# A helical minibinder against a metal-binding protein

Let's begin with a tyrosine. It sits on a loop of our target, a metal-binding protein, and offers a broad aromatic ring for a partner to lean on. The partner we are considering is a minibinder of 89 residues, folded into three helices.

Here is the target: MSKLPHIKKPCRDCPFRKDTLKGWLGEERMTEILAADSFVCHKKTYMQCAGHMLINDAANGFVRLAGRLGIELDLSGKEHVFESRDACIAHHKH

And here is the starting binder: GPESEGGNEASIMLRAMEDALAYLAARVSSLDPATVRDILNFVEKSGAQVIANIARLNRDTMSPSQMRRFRRVMRDHRRLIREARRLLQ

Here is the predicted structure of the unmutated complex.
């Protein structure tokens, strides 16, 4: 099986990182993003976002797909992302 | 930026979708329904997100060459969705 098109760690300006700009995307937009089945990277628009996969885990469709196909995602950088959806949303709320 | 490179980058995503459909086609009689659904969700939802991103980044200004490239991405994505549905009939 070919590997899935995804980023392996959150990029420097990833909206899921704890050090991202407060109030950046707003509560409504970030809630919508986190509720989505998957999220394409805002910079490399053809690749799945590592931050979304790290914060959502099995709620992310690509994480589930990789598990079902036996494909290693080799994700890293979980320490840089918010530990919960609520914390991430609160950070973007302003 | 992403809009000037969108056609080539979108082709990488579209190829990954083709590979996932080839995987499904080779195993259609043995894959469980949840795996089939996750493959289909990848093809449909990831493609829709790429298309939405290209449209968003070019909302106000799209050159004729950018529009032709965007239409090709949309056509290729529709083709992959039709192929996915065919595999399940």
């Amino acid at each position: 099986m070919s590997k899935l098109p995804h980023i392996k760690k959150p990029c420097r300006d990833c909206p899921f990182r704890k050090d991202t700009l407060k109030g950046w995307l707003g509560e409504e937009r970030m809630t919508e993003i986190l509720a989505a089945d998957s999220f394409v990277c805002h910079k490399k628009t053809y690749m799945q976002c590592a931050g979304h996969m790290l914060i959502n885990d099995a709620a992310n469709g690509f994480v589930r797909l990789a598990g079902r196909l036996g494909i290693e995602l080799d994700l890293s950088g979980k320490e840089h992302v918010f530990e919960s959806r609520d914390a991430c949303i609160a950070h973007h709320k302003h | 930026g992403p809009e000037s490179e969108g056609g080539n980058e979108a082709s990488i995503m579209l190829r990954a979708m083709e590979d996932a459909l080839a995987y499904l086609a080779a195993r259609v009689s043995s894959l469980d329904p949840a795996t089939v659904r996750d493959i289909l969700n990848f093809v449909e939802k990831s493609g829709a997100q790429v298309i939405a991103n290209i449209a968003r980044l070019n909302r106000d200004t799209m050159s004729p060459s950018q529009m032709r490239r965007f239409r090709r991405v949309m056509r290729d994505h529709r083709r992959l969705i039709r192929e996915a549905r065919r595999l399940l009939q």

Every structure and every change in binding I describe comes from computation, and none has been measured.

Our tyrosine is the target's Y46, and the binder initially meets it with E9, I12 and M13 from helix 1 and V50 from helix 2. Elsewhere, binder F42 rests on target F62 and L65, while binder D38 pairs with target R64 and R68. Each mutant is built on the best design so far, which I call the baseline, and is judged against it.

## The hydrophobic patch and its rim

Y23R+S46T, within the binding region of the binder, has a neutral predicted influence on binding. In the baseline, Y23 on helix 1 lies against target L69, and S46 on helix 2 grazes target S38 and Q48. The mutant cannot be placed reliably on the target, so this tie is weak evidence that either swap is tolerated. We keep the starting design.

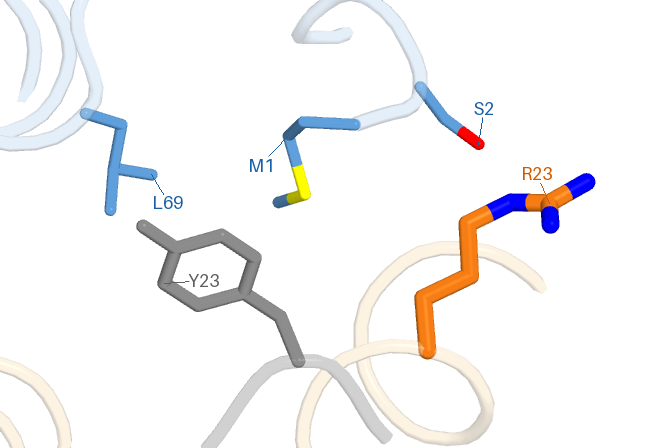
Y23R is overlaid on the baseline pose, with the old side chain in gray, the new one in orange, and target M1, S2 and L69 in blue. Dashes in these pictures mark polar contacts in a single prediction; the discussion ignores those that don't recur across predictions.

For D19K+A34G+D38R, the predicted verdict is a setback. Binder D19 normally hydrogen-bonds to target S2, A34 skims target R68, and D38 forms salt bridges with target R64 and R68. The new pose is uncertain, but an arginine facing arginines suggests repulsion, and glycine may also loosen helix 2.

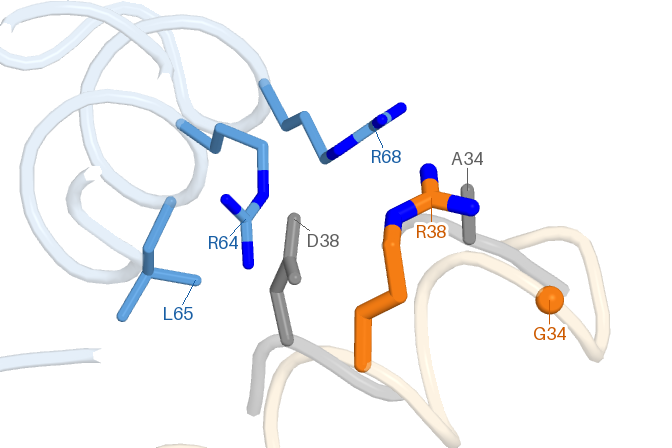
D38R and A34G are superimposed on the baseline pose beside target R64, L65 and R68.

The thing to know about M13E+F42R is that it weakens the modelled interaction. Both swaps put charge where the binder had nonpolar contacts: M13 against target P5 and Y46, and F42 against target F62 and L65. Burying charge is usually costly, though without a trustworthy pose that explanation remains an inference.

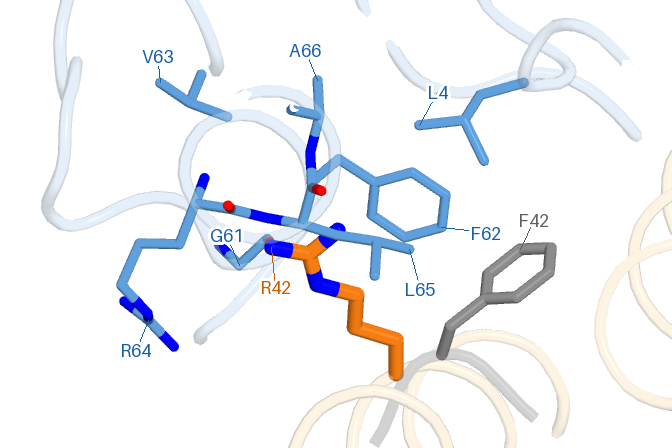
F42R is laid onto the baseline pose near target L4, F62 and L65.

Once D19T+F42I+N53L is made, predicted binding stays about level with the baseline. Binder I42 still covers target F62 and L65 and adds G61, while L53 leans on target T45 as the asparagine did. T19 gives up the hydrogen bond to target S2. Position 42 seems able to manage without a ring, at least in this company, but the swaps are not carried forward.

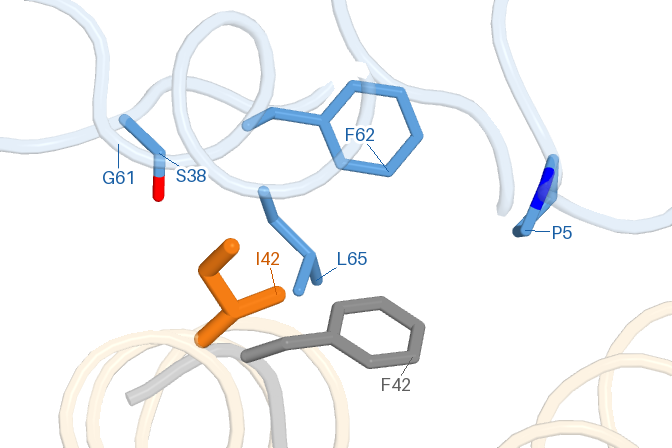
F42I appears with target G61, F62 and L65.

## The tyrosine loop and the arginine helix

I12V+T35Y is predicted to disfavor binding. Binder I12 ordinarily rests on target Y46, and T35, early in helix 2, rests on target R68. Valine may reach the ring less well, or tyrosine may crowd the arginine. The mutant's placement is too doubtful to tell us which.

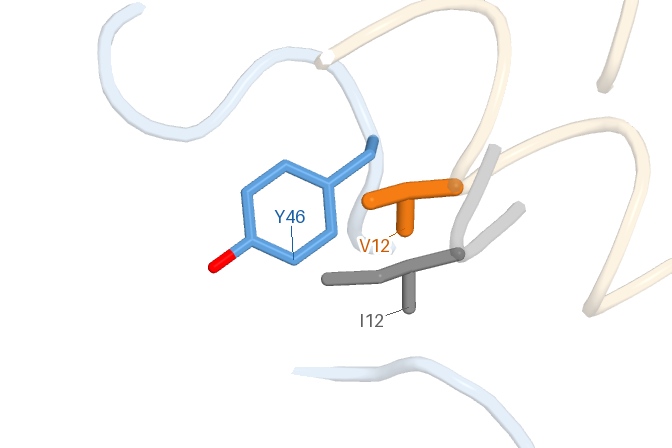
I12V is set onto the baseline pose next to target Y46.

In sum, T35W+I39W+K45N is a computed setback. In the baseline, T35 sits against target R68, I39 just brushes target L65, and the binder's K45 has no lasting partner. No dependable pose emerges, and my guess is that tryptophans on successive turns are too bulky for this stretch of helix 2.

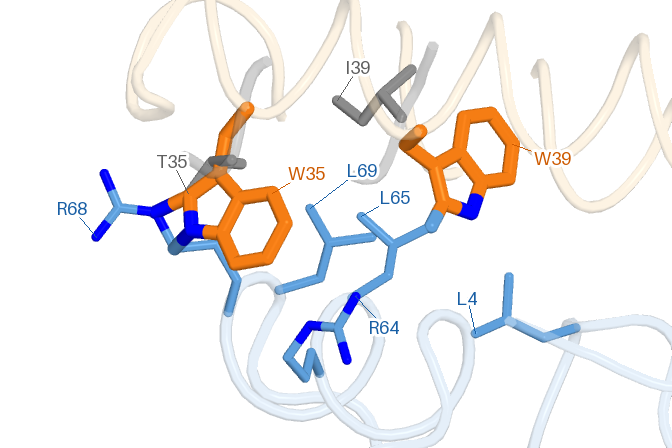
T35W and I39W are drawn with target R64, L65, R68 and L69.

What matters about A20V+A34Q is that it weakens the predicted interaction. Binder A20, on helix 1, makes no steady contact, and A34 only grazes target R68. The mutant's pose is unresolved, so contacts do not explain this one, although losing helix-friendly alanines could play a part.

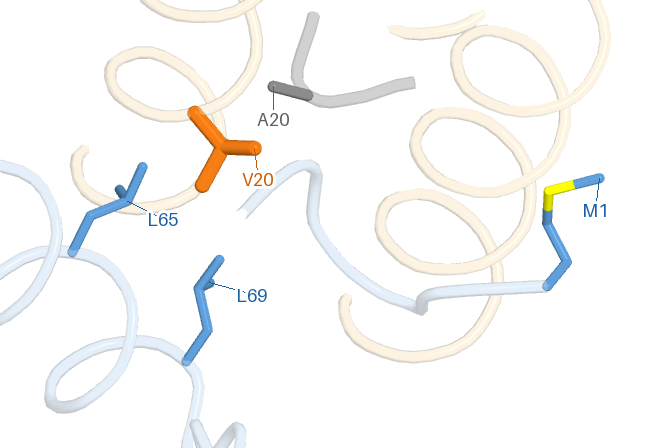
A20V is shown with target M1, L65 and L69.

With T35D+L57Q in place, the modelled interaction is undermined. The binder gives up the threonine that lies on target R68 and a leucine that lightly meets target T45. You might expect an aspartate to suit that arginine, but we get no reliable pose to show such a pairing, and either swap could be responsible.

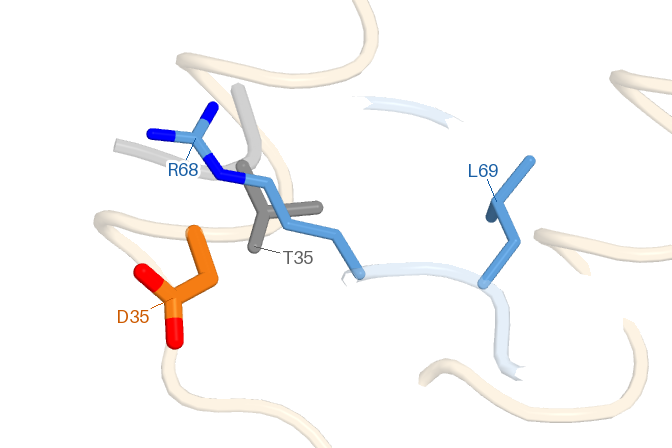
T35D is shown beside target R68 and L69.

## The polar loop residues and the target's N-terminus

S46N+L57E, both on helix 2, strongly favors binding in the prediction. Where binder S46 only skimmed target S38 and Q48, N46 hydrogen-bonds to Q48. Where L57 hardly reached target T45, E57 rests against it and hydrogen-bonds to it. Plausibly, these side chains have both the reach and the polarity that the loop calls for, though we cannot divide the credit. On helix 1, Y23 trades target L69 for K3, and L24 meets target L4. This mutant becomes the baseline.

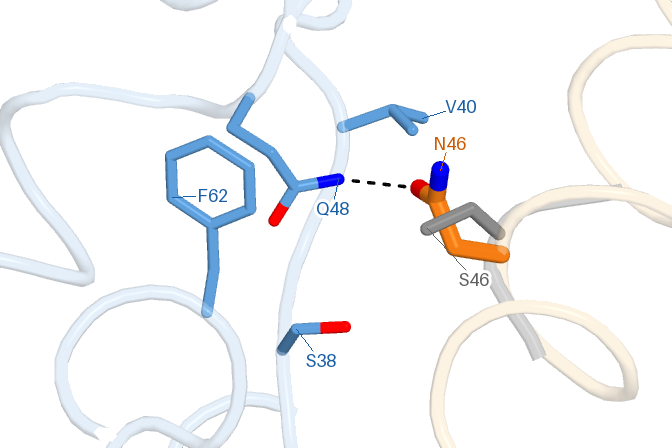
S46N is pictured among target S38, V40, Q48 and F62.

E9S+Y23F+K45G adds up to a neutral change in computed binding. Binder F23 keeps the tyrosine's contacts with target K3 and I71 and adds L4, suggesting that the hydroxyl contributes little. By now binder E9 only brushes target Y46, and binder K45 has no steady partner, so there is little to lose at either position. The baseline stands.

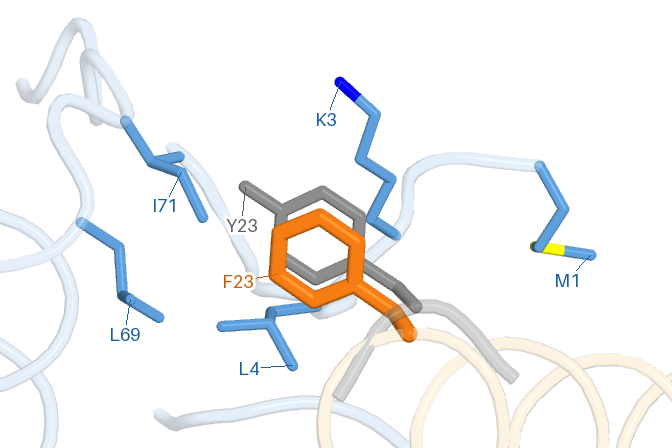
Y23F is shown with target K3, L4, L69 and I71.

The point about M13S+D38Y+I39Y is that it greatly weakens the predicted interaction. The binder loses the methionine lying on target Y46 and the aspartate paired with target R68, and puts a large ring where I39 only just met target L65. Lost packing, lost charge pairing and crowding could all contribute, but the pose is too uncertain to say.

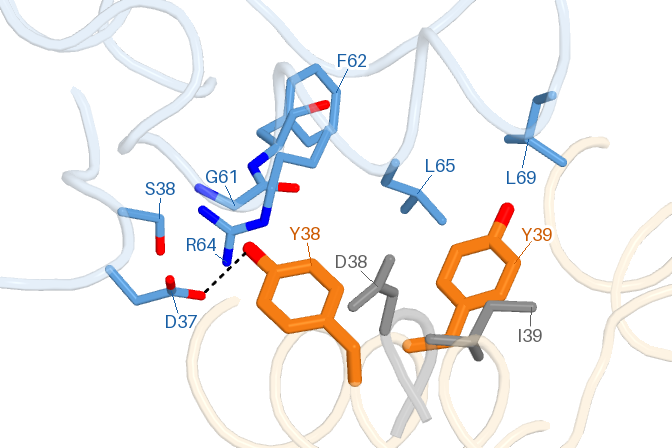
D38Y and I39Y appear with target F62, R64, L65 and L69.

Once Y23N+A34E is made, predicted binding suffers. Binder E34 does turn a glancing contact with target R68 into a salt bridge. However, N23 touches target S2 in place of K3 and I71, where the ring used to lie. One reading is that an exposed salt bridge cannot repay the loss of that aromatic surface.

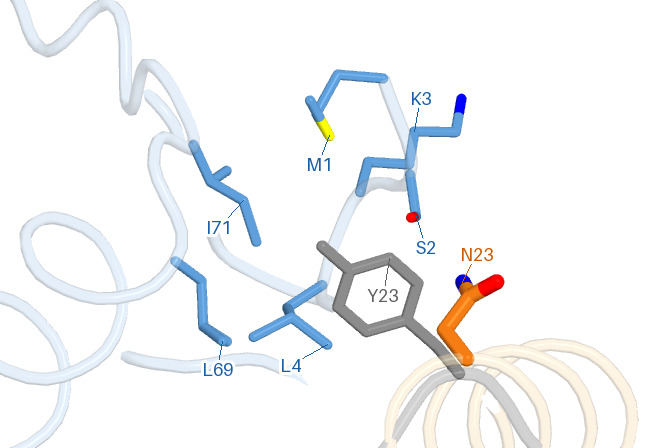
Y23N is drawn with target S2, K3, L4 and I71.

A20E+N53D strongly disfavors binding in the model. Binder A20 lightly touches target K3, L4 and P5, and E20 brings a charged side chain against the nonpolar L4. On helix 2, D53 still touches target T45 but lacks the asparagine's hydrogen bond to its backbone, perhaps because aspartate has no side-chain donor. Binder E57 also stops packing against that threonine. Either swap could account for the drop.

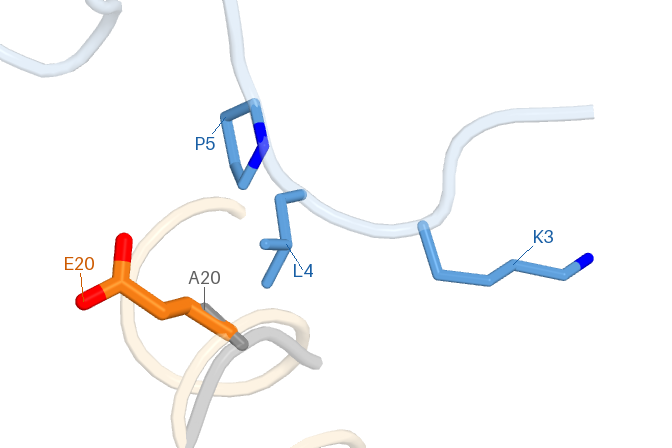
A20E is shown alongside target K3, L4 and P5.

## The binder's outer surface and the hydrophobic patch

The summary for N58H+R82E is no real change in predicted binding. Position 58 on helix 2 and position 82 on helix 3 have no lasting target contact before or after, which fits the result. Binder M13 gains packing against target T45 while E57 loses it, and we leave both swaps behind.

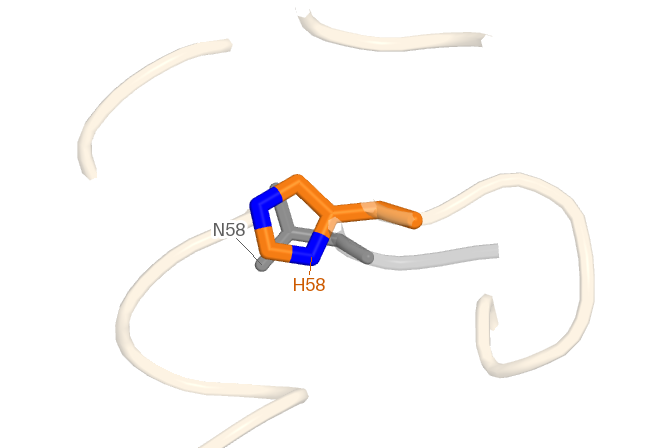
N58H is shown with no target residue close enough to draw.

The message from D38V+F42L is that it weakens the computed interaction. Binder V38 touches target L65 but cannot keep the aspartate's salt bridge to R68. L42 holds on to target F62 and L65, and exchanges Q48 for G61. Binder D32 and T35 pick up polar contacts with target R68, apparently without making up the difference. Since isoleucine was tolerated at 42 earlier, I suspect the missing aspartate, though this mutant does not isolate it.

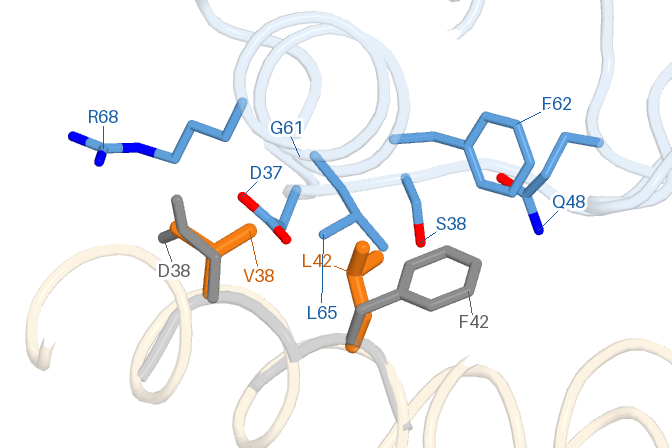
F42L and D38V are pictured with target Q48, G61, F62, L65 and R68.

## Helix 1 along the target's N-terminus

Once E3G+A20M+I39L is made, the predicted interaction is strengthened. Binder M20 settles against target L4 and P5, which alanine scarcely reached. Binder position 3 stays out of contact, and L39 brushes target L65 much as isoleucine did. A flexible, nonpolar methionine filling spare room is the likeliest explanation, but the swaps arrive together. Elsewhere, binder N41 gains a hydrogen bond to target D37, and L24 lets go of target L4. All three swaps enter the baseline.

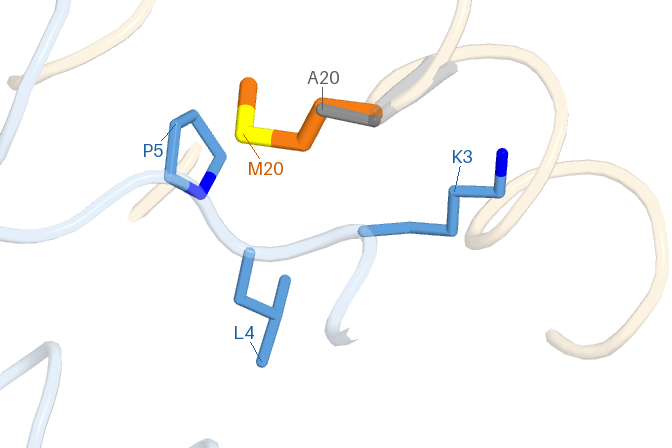
A20M is shown alongside target K3, L4 and P5.

Y23F+M74Q has a neutral influence on modelled binding. Binder F23 lies against target K3 and I71 just as tyrosine does, again suggesting that the hydroxyl is dispensable. Position 74, on helix 3, has no steady target contact in either form. Neither swap is kept.

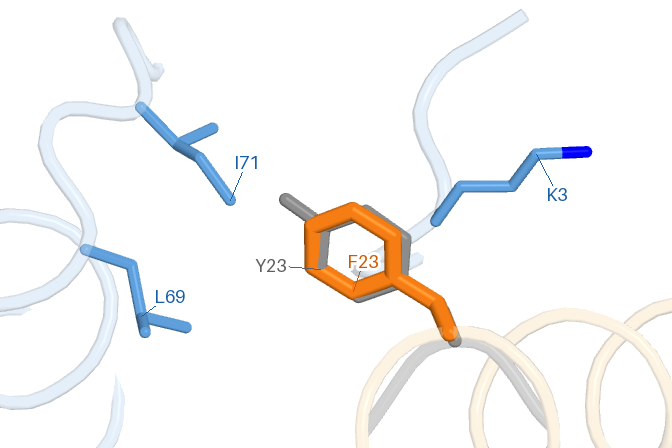
Y23F is drawn with target K3, L69 and I71.

## The whole interface

The best design overall carries E3G+A20M+I39L+S46N+L57E. It is predicted to bind far better than the starting design, and its interface is modelled with confidence.

Here is its sequence: GPGSEGGNEASIMLRAMEDMLAYLAARVSSLDPATVRDLLNFVEKNGAQVIANIARENRDTMSPSQMRRFRRVMRDHRRLIREARRLLQ

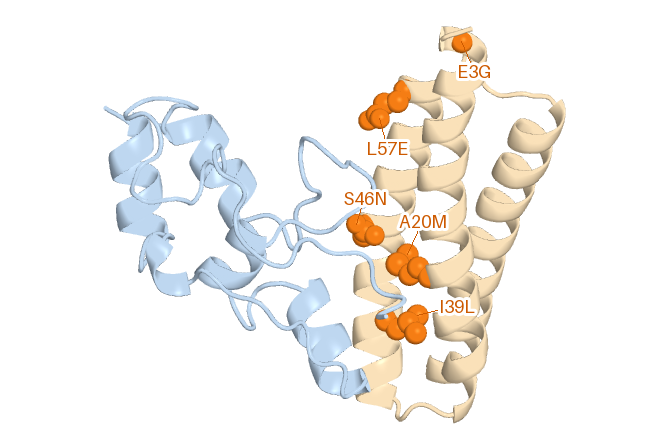
The final complex shows the target in pale blue, the binder in pale orange, and the side chains that differ from the start as orange spheres.

So what does this target want? Every mutant combines swaps, so the lessons for single positions are inferences. On binder helix 1, the predictions favor nonpolar packing: I12, M13 and A16 around target Y46, methionine at 20 against target L4 and P5, and an aromatic ring at 23, either tyrosine or phenylalanine, against target K3 and I71.

Along binder helix 2, they favor chemistry that follows the surface opposite. A compact T35 and an acidic D38 face the target's arginine helix, a hydrophobic residue at 42 covers target F62 and L65, and V50 joins the cluster on target Y46. Hydrogen-bonding side chains serve the polar loop, with binder N46 reaching target Q48, and binder N53 and E57 reaching target T45.

The predictions argue against bulky rings at binder positions 35 and 39, against giving up the acid at 38 or the methionine at 13, and against charge at 20, 42 or 53. What they favor is keeping the established contacts and, where a side chain only just reaches the target, choosing one whose length and polarity match the surface in front of it.